The starting design is a 124-residue nanobody that sits against Ribonuclease PH, with CDR2 at the end of a target helix and CDR1 and CDR3 on neighbouring loops.

Target sequence: MKRTAVLRRLRRAARDAGVSYDVVELTNHTGVVVGGVRSTLGRHTEIDDVTVRKFFDQYATVLGKGWWR

Starting design: QVQLVESGGGLVQTGDSLRLSCAASGRTFSTYRMGWFRQAPGKERELVAAIVANGRYTYYADFAKGRFTISRDNAKNMLYLRMSSLKPEDTAVYYCAAYKPSGPFEYAENAAYWGQGTQVTVSS

The two are predicted to dock like this:
């Protein structure tokens, strides 16, 4: 999945859920804070599906379990 | 600023069903995650159910699963809680809440606005 598509899907889900979405550029990664839950995403153009699902699951406490399905 | 007013509480018997309503006014209701909390005498306020702003995802406390249904109607600025198979243990004041844009559903401190509450009493 394209990195830009991963971030776009997450931003849209945050808006639709009613939670904040913030991006903070770090030295080697992008920090992504959704509803106060922080994680990081690498800068590779393509991200494998397993990594994408694990990344999305980290926000389940503010977006809902399985929100990305 | 959001104002929330609950209604639909009352005295019912074990096994009955009851629907609570929450009318919202003020700023855009459709942008808030919403929840129902309850507080029994001598206990802490606890989450019953929560729903995301667009209504697509819901969350239920374990005691509510299979018995309670949260829903919202963003066109009418209404939040609902349908309660079925009621037990004396469900006796509490039930509160409507609008969440801050951050923090997990489970914690009452993540709510920004509260209603005054509606009493539900379930007799044996």
């Amino acid at each position: 999945m394209k990195r830009t598509a991963v971030l776009r899907r997450l931003r849209r889900a945050a808006r639709d859920a009613g939670v904040s979405y913030d991006v903070v550029e770090l030295t080697n990664h992008t920090g992504v804070v959704v509803g106060g839950v922080r994680s990081t995403l690498g800068r590779h153009t393509e991200i494998d599906d397993v990594t994408v699902r694990k990344f999305f699951d980290q926000y389940a406490t503010v977006l809902g379990k399985g929100w990305w399905r | 600023q959001v104002q929330l007013v609950e209604s639909g509480g009352g005295l019912v018997q074990t096994g009955d069903s009851l629907r609570l309503s929450c009318a919202a006014s003020g700023r855009t209701f459709s942008t808030y995650r919403m929840g129902w909390f309850r507080q029994a005498p001598g206990k802490e306020r606890e989450l019953v159910a929560a729903i995301v702003a667009n209504g697509r995802y819901t969350y239920y406390a374990d005691f509510a699963k299979g018995r309670f249904t949260i829903s919202r109607d963003n066109a009418k600025n209404m939040l609902y809680l349908r309660m079925s198979s009621l037990k004396p243990e469900d006796t509490a004041v039930y509160y409507c809440a609008a969440y801050k844009p951050s923090g997990p559903f489970e914690y009452a401190e993540n709510a920004a606005y509260w209603g005054q509450g509606t009493q539900v009493t379930v007799s044996s």

Numbering runs sequentially along each chain, without an antibody scheme. The binder's R33 rests on target V19, while its V52, A53 and N54 cover target D16 and A17. In CDR3, P101 and G103 form backbone hydrogen bonds with target S20 and G35, and the binder's P104 and F105 lie against target T61 and V62. All structures and binding outcomes here are predicted rather than measured.

Trial 1 makes the edit V52S, and predicted affinity decreases relative to the starting design, our first incumbent. Valine lies against target A17, whereas the serine variant cannot be placed reliably. A hydroxyl is probably a poor partner for this nonpolar spot.

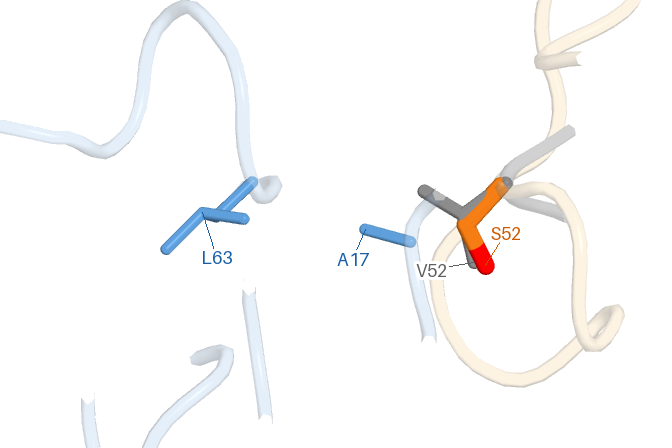
V52S is shown near target A17 and L63, with the old side chain gray, the new one orange and target residues blue. Here and below, any dashes link polar atoms that lie close in one sampled model; the description keeps to bonds found in a majority of the models.

Trial 2 pairs P101L with G103L and is predicted to bind worse. The original residues make backbone hydrogen bonds to target S20 and G35, and the variant's pose is uncertain. Replacing glycine may crowd a close backbone approach, though either leucine could be responsible.

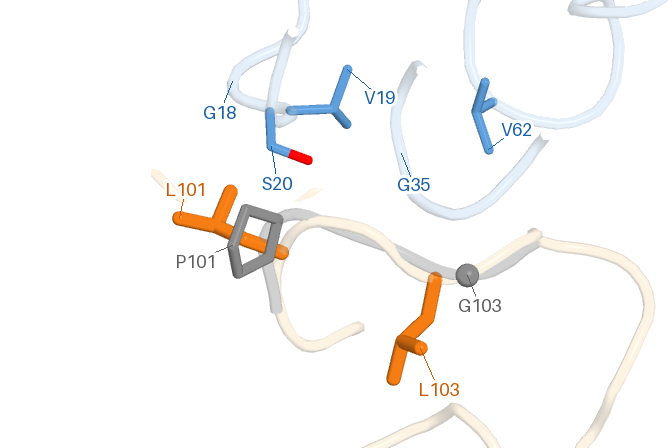
P101L and G103L are shown with target V19, S20 and G35.

In trial 3, S102D and F105Y together increase predicted affinity. The aspartate keeps serine's contact with target G35, reaches target G36 and hydrogen-bonds to target S20. The tyrosine stays on target V62 and adds packing and a backbone hydrogen bond with target T61. Either edit may contribute, and both enter the new incumbent.

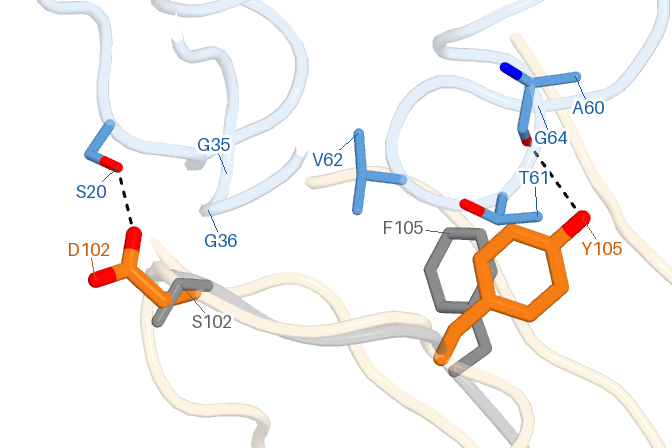
S102D and F105Y appear beside target S20, G35, G36, T61 and V62.

Trial 4 combines R33F, A53V and R56S, and the variant is expected to be a far weaker binder. In the incumbent, R33 meets target V19, A53 meets target A17, and R56 only grazes target R69. No dependable pose emerges, so the loss cannot be traced to any single edit.

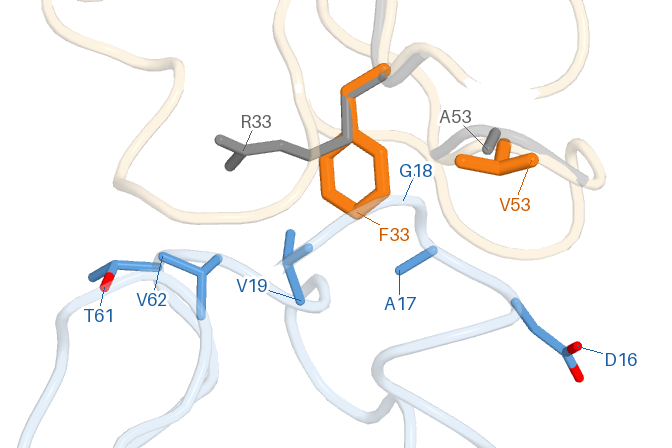
R33F and A53V are laid onto the earlier design's pose, near target D16, A17, V19 and V62.

With Y105L in trial 5, predicted affinity decreases. The backbone hydrogen bond to target T61 survives, but the packing against target T61 and V62 disappears. Leucine apparently cannot cover this loop as a broad, flat ring does.

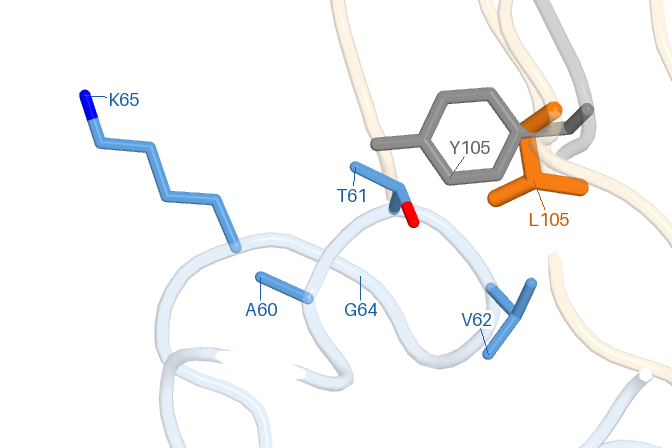
Y105L is shown with target A60, T61 and V62.

Trial 6, P101T, is predicted to bind far better. Local contacts do not explain this, since proline's backbone hydrogen bond to target S20 is lost and threonine only brushes target G18, V19 and S20. Elsewhere, the binder's R33 gains a hydrogen bond to the backbone of target V62, its N54 gains one to target D16, and its V52 reaches target L63. The binder also gives up packing by A53 on target A17 and by P104 on target T61, along with a hydrogen bond from Y57 to target W67. Releasing proline's rigid ring may let the interface resettle. T101 joins the incumbent.

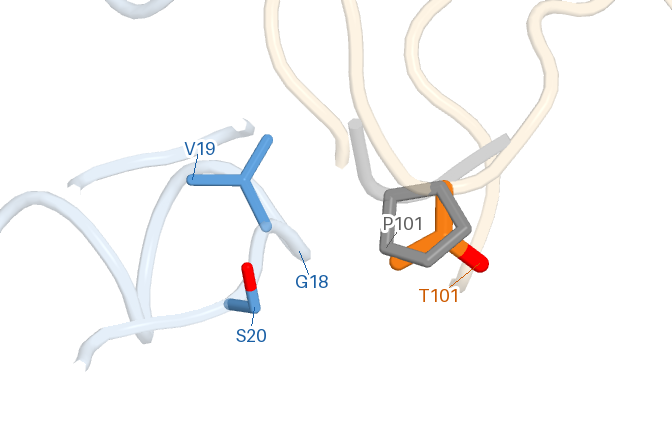
P101T is shown alongside target G18, V19 and S20.

Trial 7 brings V52A, A53I and P104S, which together are expected to enhance affinity. Alanine keeps the contact with target A17 but lets go of target L63. Isoleucine spreads over target D16, A17 and G18 with the backbone hydrogen bond intact, while serine largely gives up proline's contact with target V62. The binder's Y57 now reaches target A17 and L63, although its N54 loses a hydrogen bond to target D16 and its Y59 leaves target G64. Redistributing nonpolar bulk plausibly improves the fit around the helix end. All three edits are carried forward.

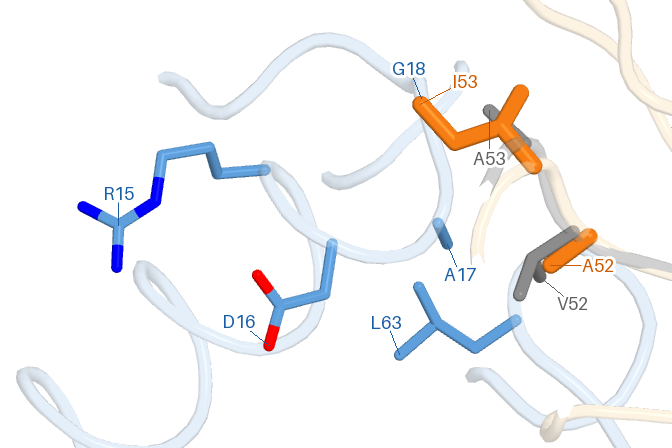
V52A and A53I appear with target D16, A17, G18 and L63.

Trial 8 introduces Y57F, T58V and D102Q, and predicted affinity decreases sharply. Phenylalanine retains the ring's contacts, and valine retains the backbone hydrogen bond with target K65. Glutamine still bonds to target S20 but loses aspartate's bond to that residue's backbone. This may matter, as may the lost charge and hydroxyls, but the effects cannot be separated.

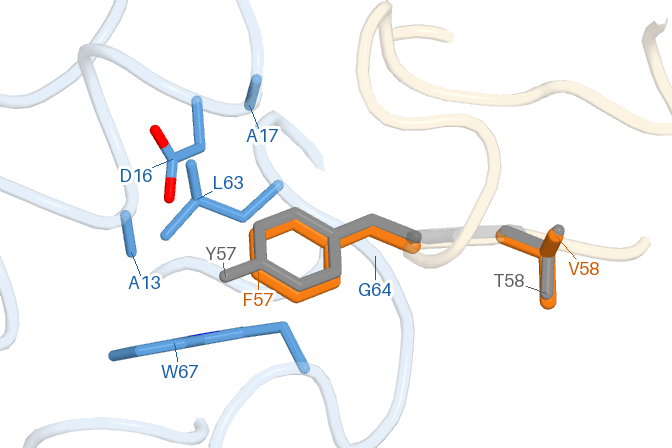
Y57F and T58V are shown among target A13, A17, L63 and W67.

S104Y, in trial 9, is expected to reduce affinity. Serine scarcely meets the target, whereas tyrosine lies against target V37 and T61. The contacts do not explain the decline, and they show that touching more surface need not help.

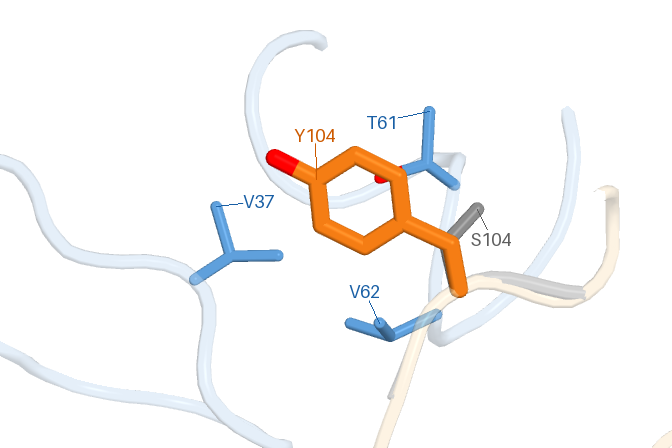
S104Y is shown near target V37, T61 and V62.

Trial 10 makes Y105V, giving what is expected to be a weaker binder. In the incumbent, tyrosine covers target T61, V62 and L63 and hydrogen-bonds to the backbone of the latter two. Valine keeps only the backbone bond with target T61. The binder's R33 also loses its bond to target V62, and a new contact between its E106 and target T61 evidently does not compensate.

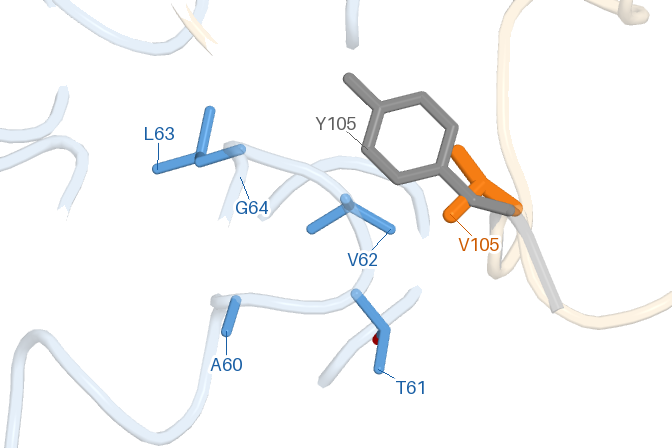
Y105V appears beside target T61, V62 and L63.

Trial 11 joins Y57K with T58Q and is predicted to bind far worse. The incumbent's Y57 nestles among target A13, A17, L63 and W67, and its T58 pairs backbones with target K65. The variant has no trustworthy pose. A charge in that hydrophobic patch is a likely cause, though it is not tested alone.

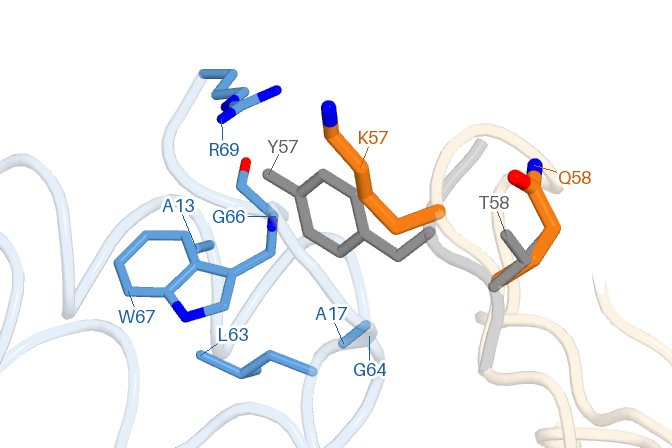
Y57K and T58Q are shown with target A13, A17, L63 and W67.

For N54Y, R56K and T101E in trial 12, predicted affinity decreases. Lysine forms a salt bridge with target D16, which the arginine hardly reached, and glutamate remains peripheral, as threonine was. However, binder positions 53 and 54 lose their backbone hydrogen bonds to target A17 and D16. The new charge pair seems not to repay a looser hold on the helix end.

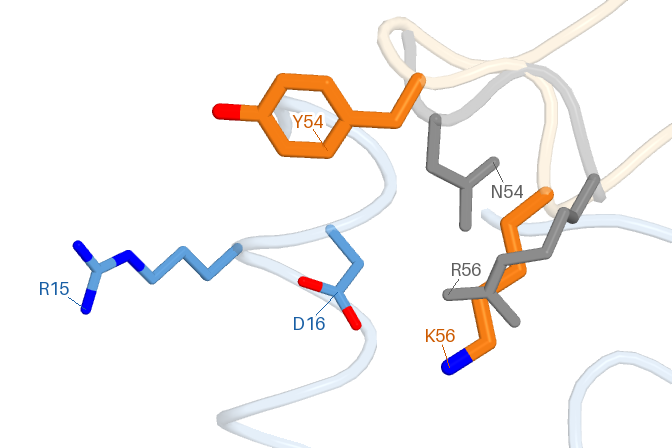
N54Y and R56K appear next to target R15 and D16.

Trial 13, Y105F, is predicted to bind worse. The ring still covers target T61 and V62, but the contact with target L63 and the hydrogen bonds to the backbone of target V62 and L63 vanish. So does the bond from the binder's R33 to target V62. Because only a hydroxyl is removed, this suggests that the group helps organize the local polar network.

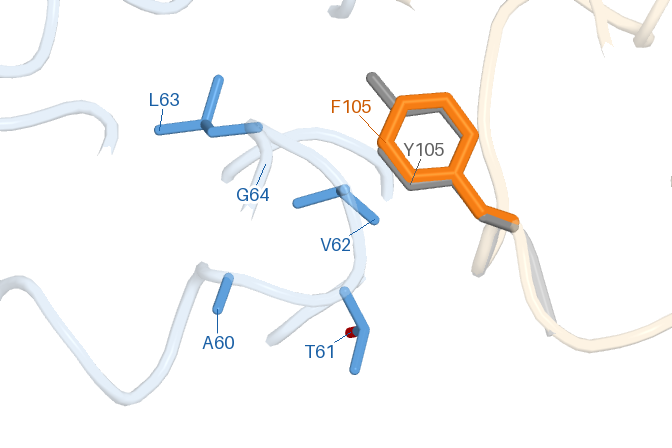
Y105F is shown against target T61, V62 and L63.

In trial 14, T101P and D102S restore two starting residues and are expected to reduce affinity. Binder position 101 makes only glancing contact either way, while serine loses aspartate's hydrogen bonds to target S20. Both the missing bonds and the return of proline's stiffness could contribute.

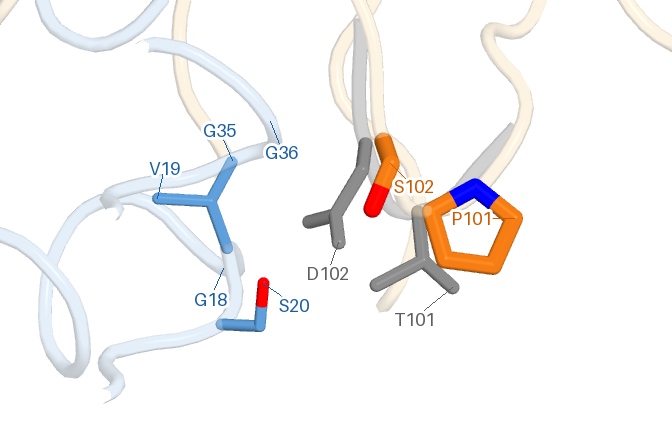
T101P and D102S are shown with target G18, V19, S20 and G35.

Trial 15 makes S104N, and predicted affinity is essentially unchanged. Asparagine settles against target T61, which serine only skims, but brings no evident benefit. The incumbent keeps S104.

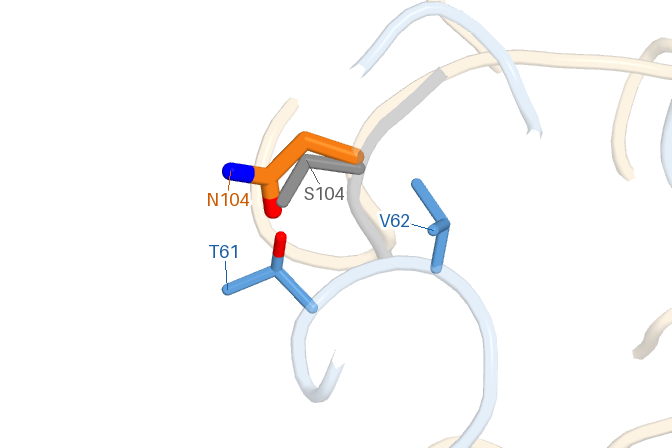
S104N appears near target T61 and V62.

With R33M, Y57D and D102E, trial 16 is expected to give a much weaker binder. The variant cannot be positioned with confidence, so any explanation rests on the old contacts. Methionine lacks arginine's hydrogen-bonding groups for target V62, aspartate brings charge to the hydrophobic patch, and glutamate may overreach target S20.

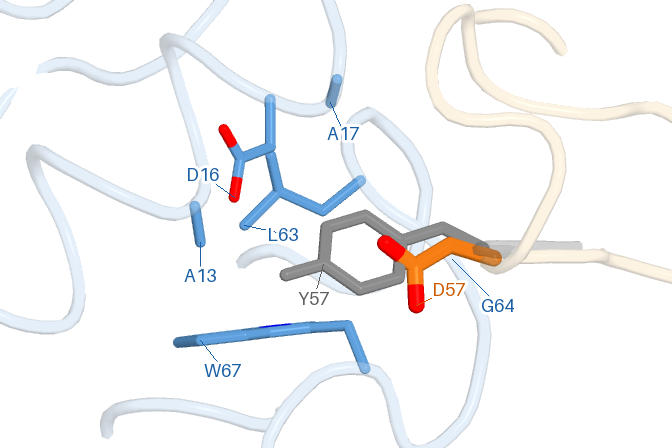
Y57D is laid onto the earlier design's pose, among target A13, A17, L63 and W67.

Trial 17 combines D102L and Y105S, and predicted affinity decreases steeply. Leucine removes the carboxylate facing target S20, and serine removes the ring covering target T61, V62 and L63. No reliable pose results, plausibly because CDR3 loses both anchors at once.

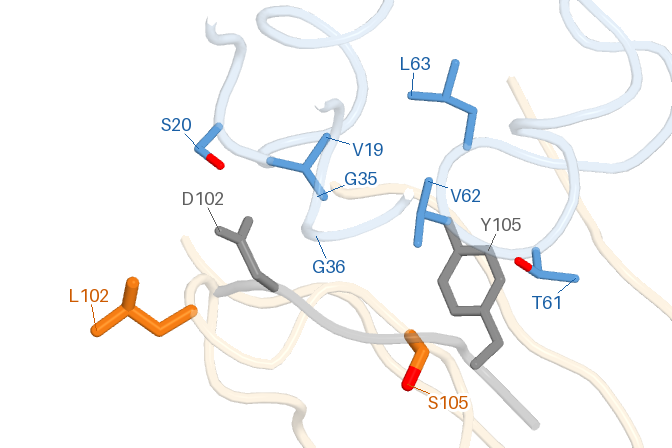
D102L and Y105S are laid onto the earlier design's pose, near target S20, G35, T61, V62 and L63.

The best design overall is the incumbent from trial 7, carrying V52A, A53I, P101T, S102D, P104S and F105Y. It is predicted to bind far better than the start, and its interface is modelled with confidence.

Final design: QVQLVESGGGLVQTGDSLRLSCAASGRTFSTYRMGWFRQAPGKERELVAAIAINGRYTYYADFAKGRFTISRDNAKNMLYLRMSSLKPEDTAVYYCAAYKTDGSYEYAENAAYWGQGTQVTVSS

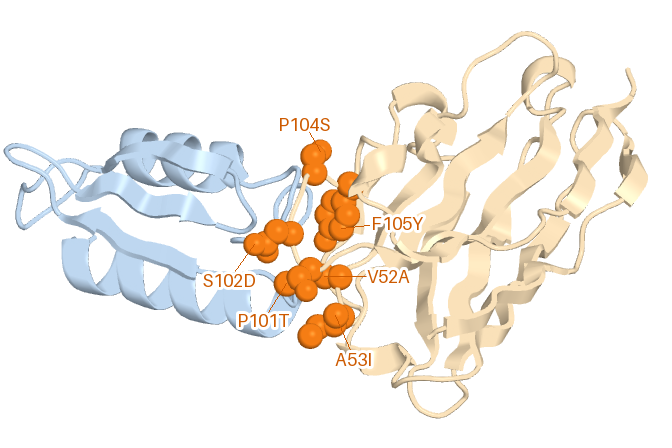
The whole final complex is shown with the target pale blue, the binder pale orange and side chains that differ from the start as orange spheres.

Against this target, the predictions favor a binder that combines nonpolar packing with hydrogen bonds to exposed backbone. In CDR2, that means a small nonpolar residue at 52 beside isoleucine at 53, and an aromatic Y57 against target A13, A17, L63 and W67. In CDR3, it means aspartate at 102 for target S20, and tyrosine at 105, with both ring and hydroxyl, for the target loop from T61 to L63. Threonine is strongly preferred to proline at binder position 101 despite making little contact.

The predictions also favor keeping the binder's R33, which spans target V19 and V62, and the backbone hydrogen bonds made by its residues 53, 54, 58 and 103. In the binder, they argue against serine at 52, a bulky ring at 104 and smaller side chains at 105. Charge at 57, bulk at 103 and replacements for D102 also look unfavorable, although that evidence comes only from combined edits.